# Refining an antibody Fv against a response regulatory domain

The starting design is an antibody Fv facing the helices, strands and loops of a response regulatory domain-containing protein from Bacteroidota.

Target: MLSPLRILVAEDEDTNYLYLSALLTRFNHSVFRAVNGKEAVDFIRETDDVDLVLMDIKMPVLNGYDALKLIKKLKPYLPVVAQTAYALSDDEQNIRAAGFDGYIAKPIMKNQLVNIIDSIHKH

Starting Fv: VH: QVQLKESGPGLVAPSQSLSITCTVSGFSLTDYQVHWVRQPPGKGLEWLGVIFGSGMKYYNSALMSRLSINRDNSKSQVFLKLNSLQTDDTAIYYCARSRAKKRRYFDYWGQGTLVTVSA VL: DIQMTQSPASLSASVGETVTITCRASENVRNSVAWYQHKQGKSPQLLVYNADNLAEGVPSRFSGSGSGTQFSLKINSLQPEDFGSYYCQHYFSETLTFGGGTKLEIK

Here is the predicted structure of the unmutated complex.
């Protein structure tokens, strides 16, 4: 069993957050929440307790692309995985070009989440 | 010098609400996390919740329906509110700071304030 | 929430003895454990952080160890000022919990 991670979920929709949180905690990961990109950046600036960020691209106040830029300035090696509404014309190439370490299309399935975490987390 | 000081009501009746103020000096509330911890008489320490420098908040699961933490950064104050008091909410209430290497263990504590919940 | 089961609940020992207090986490908390000393009438004082790092100003007779789910605080050559209560605390998840405490009494 892989070591548990501390994961920041940047998600403004309560239902989406609750689903992700329940899924991640089933695998013994600890979950923090940011409800917008500014909260996510502020949290990463404040603490070293985060191993991975799951970042919704579309958020109020500061979107996921802008938040990624700031987070990478603060912690260049912190993995940031995009959450995308795959059918909403965001394309994989733009996500990769922005510097995300990976992406998951909504609706997020258990196997996708496990696979992306495994691919990013070295054992 | 880093200091935290709790100020509370002393005695409160059941079913009322508790309000405690933690006044801090020597650091900015936007840079540090402030936690609340209590100890009922003859019992151990119980973590109540935290407010982060970012303003994010997390609460003890058993108390979250009755508990809120807020702050006023300009006055260097953090507020604890606990609703629907019962006698077993009698405790010494502490505020404490965490930030050492951005981890949530407490390097500075207030002196504590006793709150008694009694009819 | 992650629970911390601390043992023993109380302990009597003589000056000069070595004592060990243990904590078990209900889930893997990696090294995110701290230990505190709490004397009656005073605020708690940090002894150990990150499981095995001694806090500033703490005597070297204190040491912590463990990772994952099993943790220990050891006090070598017990001194009269060491009596009081001791608590473990995890800070792995978004919520924190303390162990139930250990009251150390000098024989």
């Amino acid at each position: 069993m892989l070591s548990p991670l501390r994961i920041l979920v940047a998600e403004d929709e309560d239902t989406n957050y609750l689903y992700l949180s329940a899924l991640l905690t089933r695998f013994n990961h600890s979950v923090f929440r940011a409800v917008n990109g500014k909260e996510a950046v502020d949290f990463i600036r404040e603490t070293d307790d985060v191993d991975l960020v799951l970042m919704d691209i579309k958020m109020p106040v500061l979107n996921g692309y802008d938040a990624l830029k700031l987070i990478k300035k603060l912690k260049p090696y912190l993995p940031v995985v995009a959450q995308t509404a795959y059918a909403l014309s965001d394309d994989e190439q733009n996500i990769r070009a922005a510097g995300f370490d990976g992406y998951i299309a909504k609706p997020i399935m258990k196997n996708q989440l496990v696979n992306i975490i495994d691919s990013i987390h070295k054992h | 010098q880093v200091q935290l000081k709790e100020s509370g009501p002393g005695l409160v009746a059941p079913s009322q609400s508790l309000s405690i103020t933690c006044t801090v000096s020597g650091f900015s509330l936007t840079d540090y996390q402030v936690h609340w911890v209590r100890q009922p008489p003859g019992k151990g320490l119980e973590w109540l919740g935290v407010i982060f420098g970012s303003g994010m908040k997390y609460y003890n699961s058993a108390l979250m329906s009755r508990l809120s933490i807020n702050r006023d950064n300009s006055k260097s104050q953090v507020f604890l509110k606990l609703n629907s008091l019962q006698t077993d909410d009698t405790a010494i209430y502490y505020c404490a700071r965490s930030r050492a290497k951005k981890r949530r263990y407490f390097d500075y504590w207030g002196q504590g304030t006793l709150v008694t919940v009694s009819a | 929430d992650i629970q911390m089961t601390q043992s023993p609940a109380s302990l009597s020992a003589s000056v000069g003895e070595t004592v060990t207090i243990t904590c078990r986490a209900s889930e893997n908390v990696r090294n995110s454990v701290a230990w505190y000393q709490h004397k009656q009438g005073k605020s708690p004082q940090l002894l150990v952080y990150n499981a095995d790092n001694l806090a500033e100003g703490v005597p070297s007779r204190f040491s912590g160890s463990g990772s994952g789910t099993q943790f220990s605080l050891k006090i070598n050559s017990l001194q009269p000022e060491d009596f009081g209560s001791y608590y473990c605390q995890h800070y792995f998840s978004e919520t924190l919990t303390f162990g139930g405490g250990t009251k150390l009494e000098i024989k």

Heavy and light chain residues carry H: and L:, target residues have no prefix, and numbering is sequential along each chain. All structures and binding effects here, however believable, are computed rather than measured.

CDR-H2 lies against the helix bearing F43 and E46, and CDR-H3 forms salt bridges with D49. The light chain covers P4, R6, S30 and F32 and reaches D51. Each variant is built on and compared with the incumbent, the best design so far.

## H:F52K

H:F52, in CDR-H2, packs against F43 and E46. With lysine there, predicted affinity is far lower. The variant cannot be placed reliably on the target, so its contacts are unknown. A flexible, charged chain probably substitutes poorly for a ring beside F43.

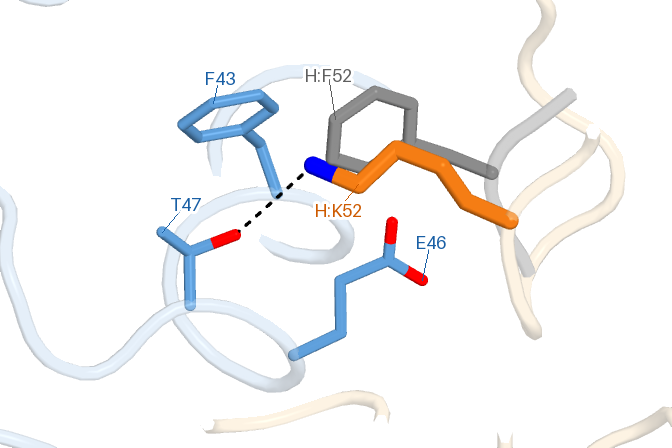
H:F52K near F43, E46 and T47, with the old side chain gray, the new one orange and target residues blue. Throughout, dashed lines are the polar contacts of just the one model drawn; a bond that most other predictions lack is treated as absent in the text.

## H:F52V/H:K102N

Valine replaces the same ring, while asparagine replaces a CDR-H3 lysine that only grazes E46 through D49. The modelled interface deteriorates sharply, again leaving no trustworthy placement. Losing the ring is a plausible cause, though H:K102N may contribute.

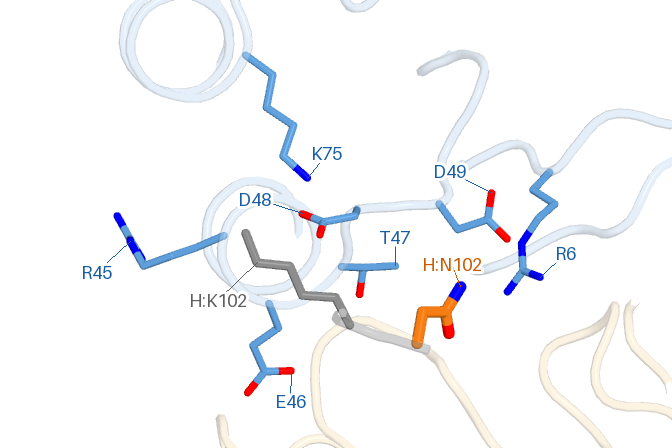
H:K102N with R6, K75 and the stretch from R45 to D49.

## H:G53A/L:E94Q

H:G53 hydrogen-bonds to E46 through its backbone; L:E94, in CDR-L3, bonds to S30 and rests on F32. This variant is superior by the score and becomes the incumbent.

H:A53 keeps the backbone bond. L:Q94 stays on F32 but releases S30, which now bonds to the L:F92 backbone, and H:Y58 gains packing on F43. Alanine may steady its loop, and glutamine removes a negative charge facing a partly acidic surface, but neither can be credited alone.

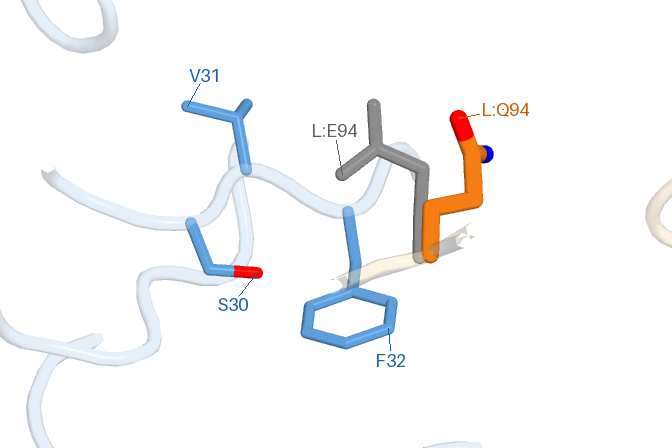
L:E94Q beside S30, V31 and F32.

## H:R104W

In the incumbent, H:R104 of CDR-H3 packs on F32. Tryptophan is computed to be favorable and is carried forward.

The new ring also meets F32. Elsewhere, L:R30 gains a salt bridge with D49, the L:Y91 backbone bonds to R6 while L:S32 stops doing so, and H:R103 no longer sits close to R6. An aromatic partner probably suits F32, and less positive charge near R6 may help.

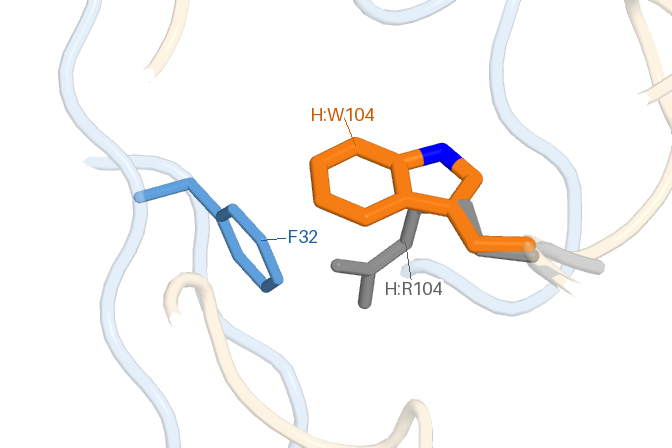
H:R104W next to F32.

## H:M56Y/H:Y58V

In CDR-H2, H:M56 lies on E39 and F43, while H:Y58 touches F43 and hydrogen-bonds to the R33 backbone. The pair is far inferior by the score.

H:Y56 keeps the methionine's contacts and takes over the R33 bond, but H:V58 has no lasting contact, and L:R30 loses its packing on P4. Moving the tyrosine apparently fails to replace its work at H:58, although bulk at H:56 could also cost.

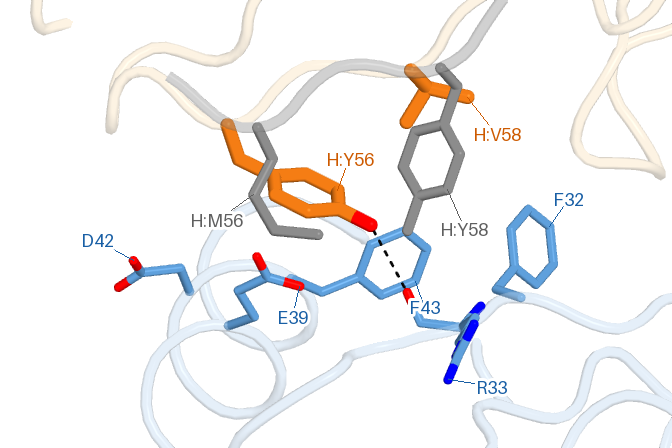
H:M56Y/H:Y58V with F32, R33, E39, D42 and F43.

## L:R30Q/L:Y91V

L:R30, in CDR-L1, packs on P4, bonds to its backbone and forms salt bridges with D49 and D51, despite the positive R6 nearby. L:Y91, in CDR-L3, makes a backbone bond to R6. Predicted affinity is lower with these substitutions.

L:Q30 retains only the P4 hydrogen bond, and L:V91 merely brushes R6. New packing on L5, D42 and T47 elsewhere seems insufficient to repay the lost salt bridges and R6 bond.

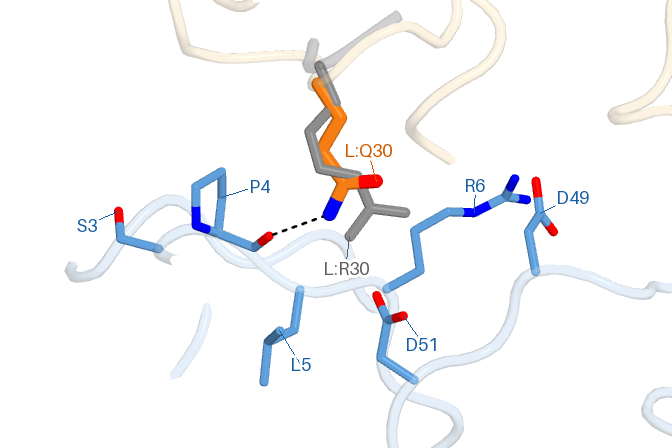
L:R30Q facing S3 through R6, D49 and D51.

## H:S54N

H:S54, in CDR-H2, touches D42 and bonds to E46 through both backbone and hydroxyl. Asparagine is computed to be strongly unfavorable.

It keeps the backbone bond and leans on E46, but loses the side-chain bond and the D42 contact, which H:M56 picks up. The short hydroxyl probably fits a geometry that the longer amide cannot match.

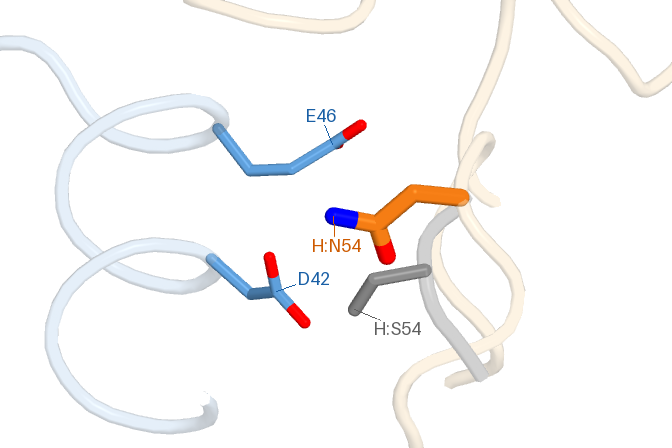
H:S54N with D42 and E46.

## H:M56L/L:Y91D

Leucine replaces the methionine on E39 and F43, and aspartate replaces the tyrosine whose backbone binds R6. The modelled interface improves, and both mutations join the incumbent.

H:L56 adds D42 to its packing, and L:D91 preserves the backbone bond. H:R103 now packs against R6 despite their shared charge. Leucine may fit the helix more snugly, and aspartate may ease the local positive charge, though no salt bridge to R6 appears. Their separate effects are unknown.

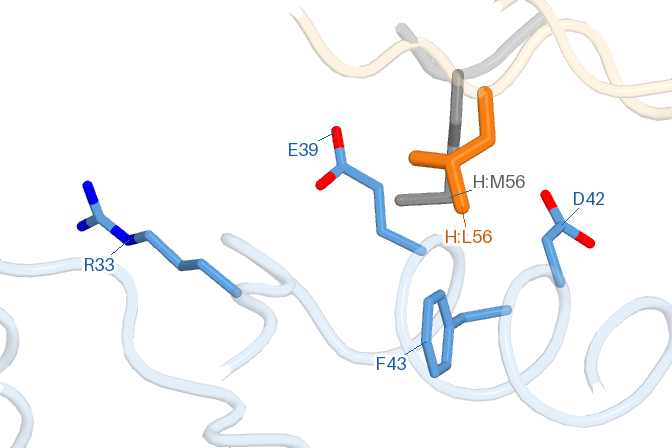
H:M56L with R33, E39, D42 and F43.

## L:R30K/L:F92Y

L:R30 currently engages P4 and D51. L:F92, in CDR-L3, packs on P4, R6 and S30, making backbone bonds to the latter two. Both swaps are conservative, and predicted affinity is much lower.

L:K30 keeps the P4 and D51 interactions. L:Y92 adds a bond to the L5 backbone but leaves P4, and H:R103 stops packing on R6. The added hydroxyl may displace the ring, but these modest changes do not fully explain so large a drop.

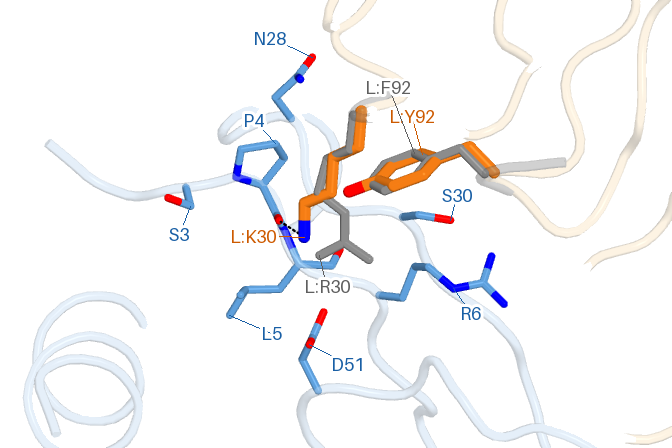
L:R30K/L:F92Y with S3 through R6, N28, S30 and D51.

## L:L96P

L:L96, in CDR-L3, makes no persistent contact with the target. Proline is computed to be about neutral and is not kept. It makes no lasting contact either, and the loop apparently tolerates its rigidity.

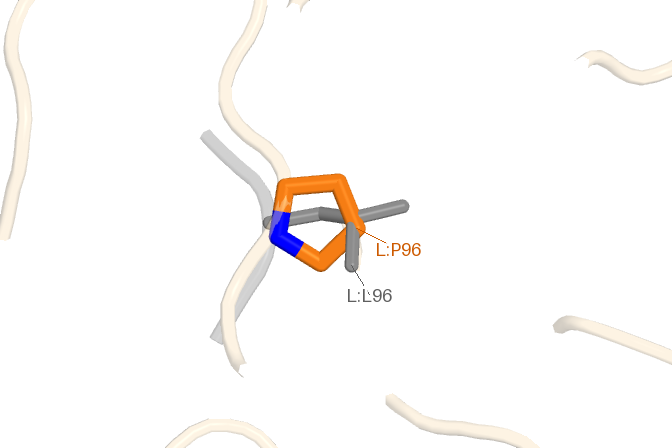
L:L96P, with no target residue near enough to draw.

## H:A100E

H:A100, in CDR-H3, lightly touches E46. With glutamate, predicted affinity is essentially unchanged, so the incumbent stands.

The glutamate finds no stable partner, and H:Q33 and the H:K101 backbone each lose a hydrogen bond to E46. The contacts do not explain why those losses cost so little.

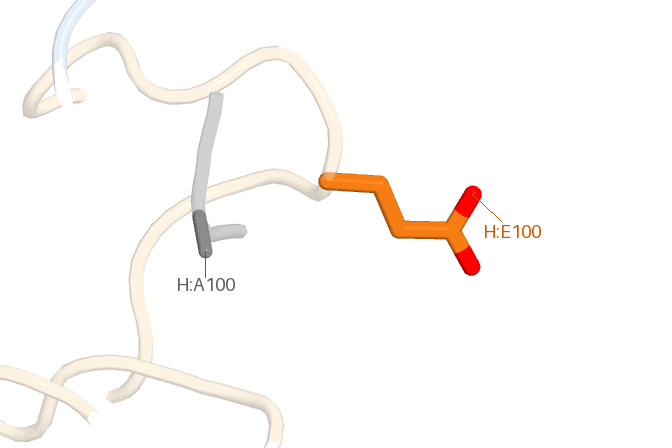
H:A100E, with the old binder superimposed on the new pose and no target residue close enough to show.

## H:A100E/L:E27K

The same substitution accompanies a charge reversal at L:E27, a CDR-L1 residue that skims N28. The variant is level with the incumbent by the score, and neither mutation is retained.

L:K27 only grazes T25 and N28, probably too peripheral for its charge to matter. The same E46 bonds disappear, as does H:R103 packing on R6, while H:K102 settles against E46 and T47.

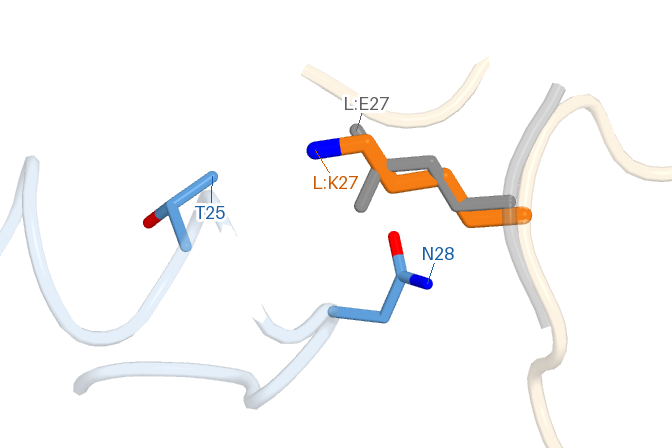
L:E27K near T25 and N28.

## H:F52Y

This mutation adds a hydroxyl to the ring lying on F43 and E46. The modelled interface deteriorates greatly.

Tyrosine keeps both contacts, and H:K101 and H:W104 gain packing on D48 and F32, but H:Q33 loses its bond to the E46 backbone. The hydroxyl may crowd the site or be buried without a partner. Together with the lysine and valine variants, this suggests a need for a wholly nonpolar ring.

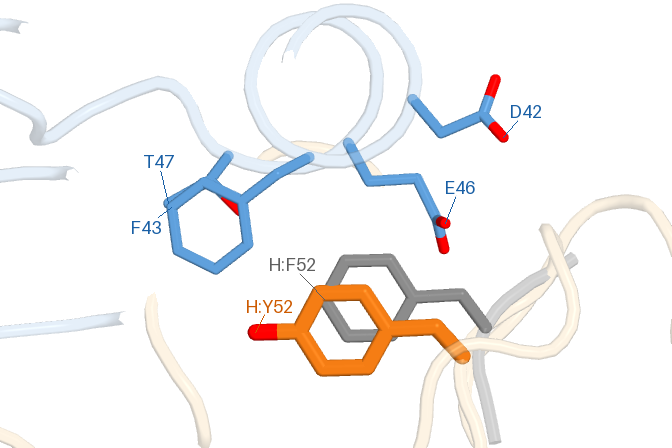
H:F52Y with D42, F43, E46 and T47.

## L:N28I/L:F92S

L:N28, in CDR-L1, rests on P4, while L:F92 spans P4, R6 and S30. Isoleucine and serine together are inferior by the score.

L:I28 packs on P4 and the target's N28, but L:S92 is left with only a hydrogen bond to S30. The heavy chain gains packing on F32, F43 and D48 while losing it on R6, along with bonds to the R33 and E46 backbones. Removing the broad ring is the likelier cause, though it is not tested alone.

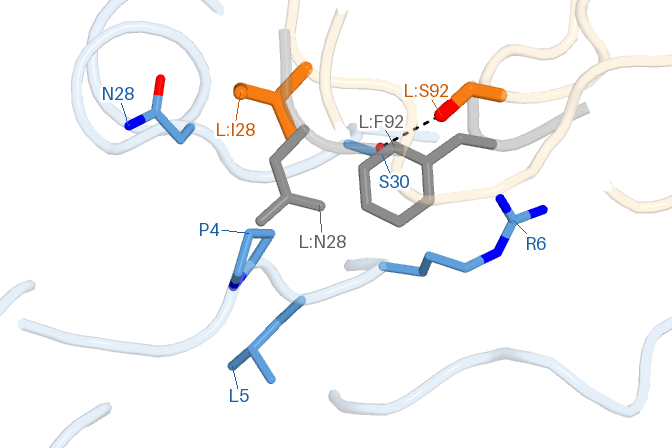
L:N28I/L:F92S with P4, L5, R6, N28 and S30.

## L:R30F/L:D91T

Phenylalanine replaces the arginine linking P4 and D51, and threonine replaces the aspartate whose backbone binds R6. The combination is computed to be highly unfavorable.

L:F30 still packs on P4 but can supply neither the hydrogen bond nor the salt bridge. L:T91 loses steady contact, and R6 also loses its L:F92 backbone bond and H:R103 packing. Weakening this polar network probably accounts for the decline.

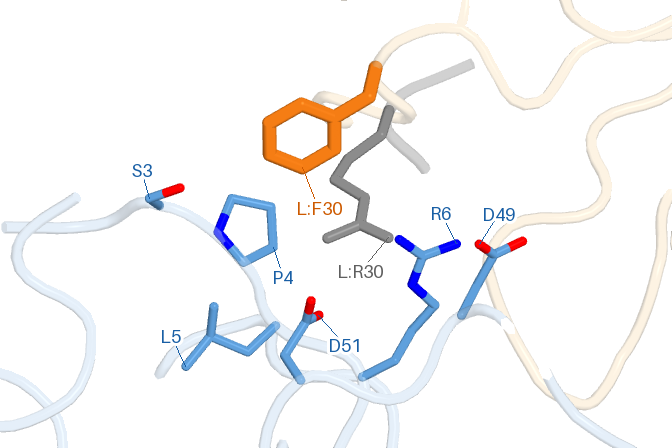
L:R30F with S3 through R6, D49 and D51.

## The final design

The best design carries H:G53A/H:M56L/H:R104W/L:Y91D/L:E94Q. Its predicted affinity is far higher than the starting design's, and its interface is modelled with confidence.

Final Fv: VH: QVQLKESGPGLVAPSQSLSITCTVSGFSLTDYQVHWVRQPPGKGLEWLGVIFASGLKYYNSALMSRLSINRDNSKSQVFLKLNSLQTDDTAIYYCARSRAKKRWYFDYWGQGTLVTVSA VL: DIQMTQSPASLSASVGETVTITCRASENVRNSVAWYQHKQGKSPQLLVYNADNLAEGVPSRFSGSGSGTQFSLKINSLQPEDFGSYYCQHDFSQTLTFGGGTKLEIK

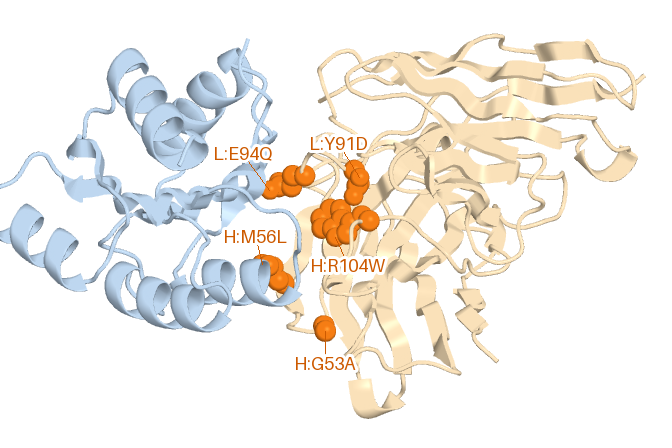
The final complex, with the target pale blue, the binder pale orange and side chains that differ from the start as orange spheres.

## What this target wants

Along the helix, the predictions favor phenylalanine at H:52 against F43 and serine at H:54 bonding to E46. The best design supports these with alanine at H:53, leucine at H:56 and tyrosine at H:58, which reaches the R33 backbone.

Around P4 and R6, they favor arginine at L:30 for D51, phenylalanine at L:92, and backbone bonds from L:91 and L:92 to R6, with H:R103 pairing with D49. Aspartate at L:91 and neutral glutamine at L:94 appear helpful, though each arrives with another mutation. Tryptophan is preferred to arginine at H:104, even though its F32 contact does not persist in the final model.

The predictions argue against changing H:F52, lengthening H:S54, or combinations that replace H:Y58, L:R30 or L:F92, even conservatively. The peripheral changes tried at L:27, L:96 and H:100 offer no computed gain.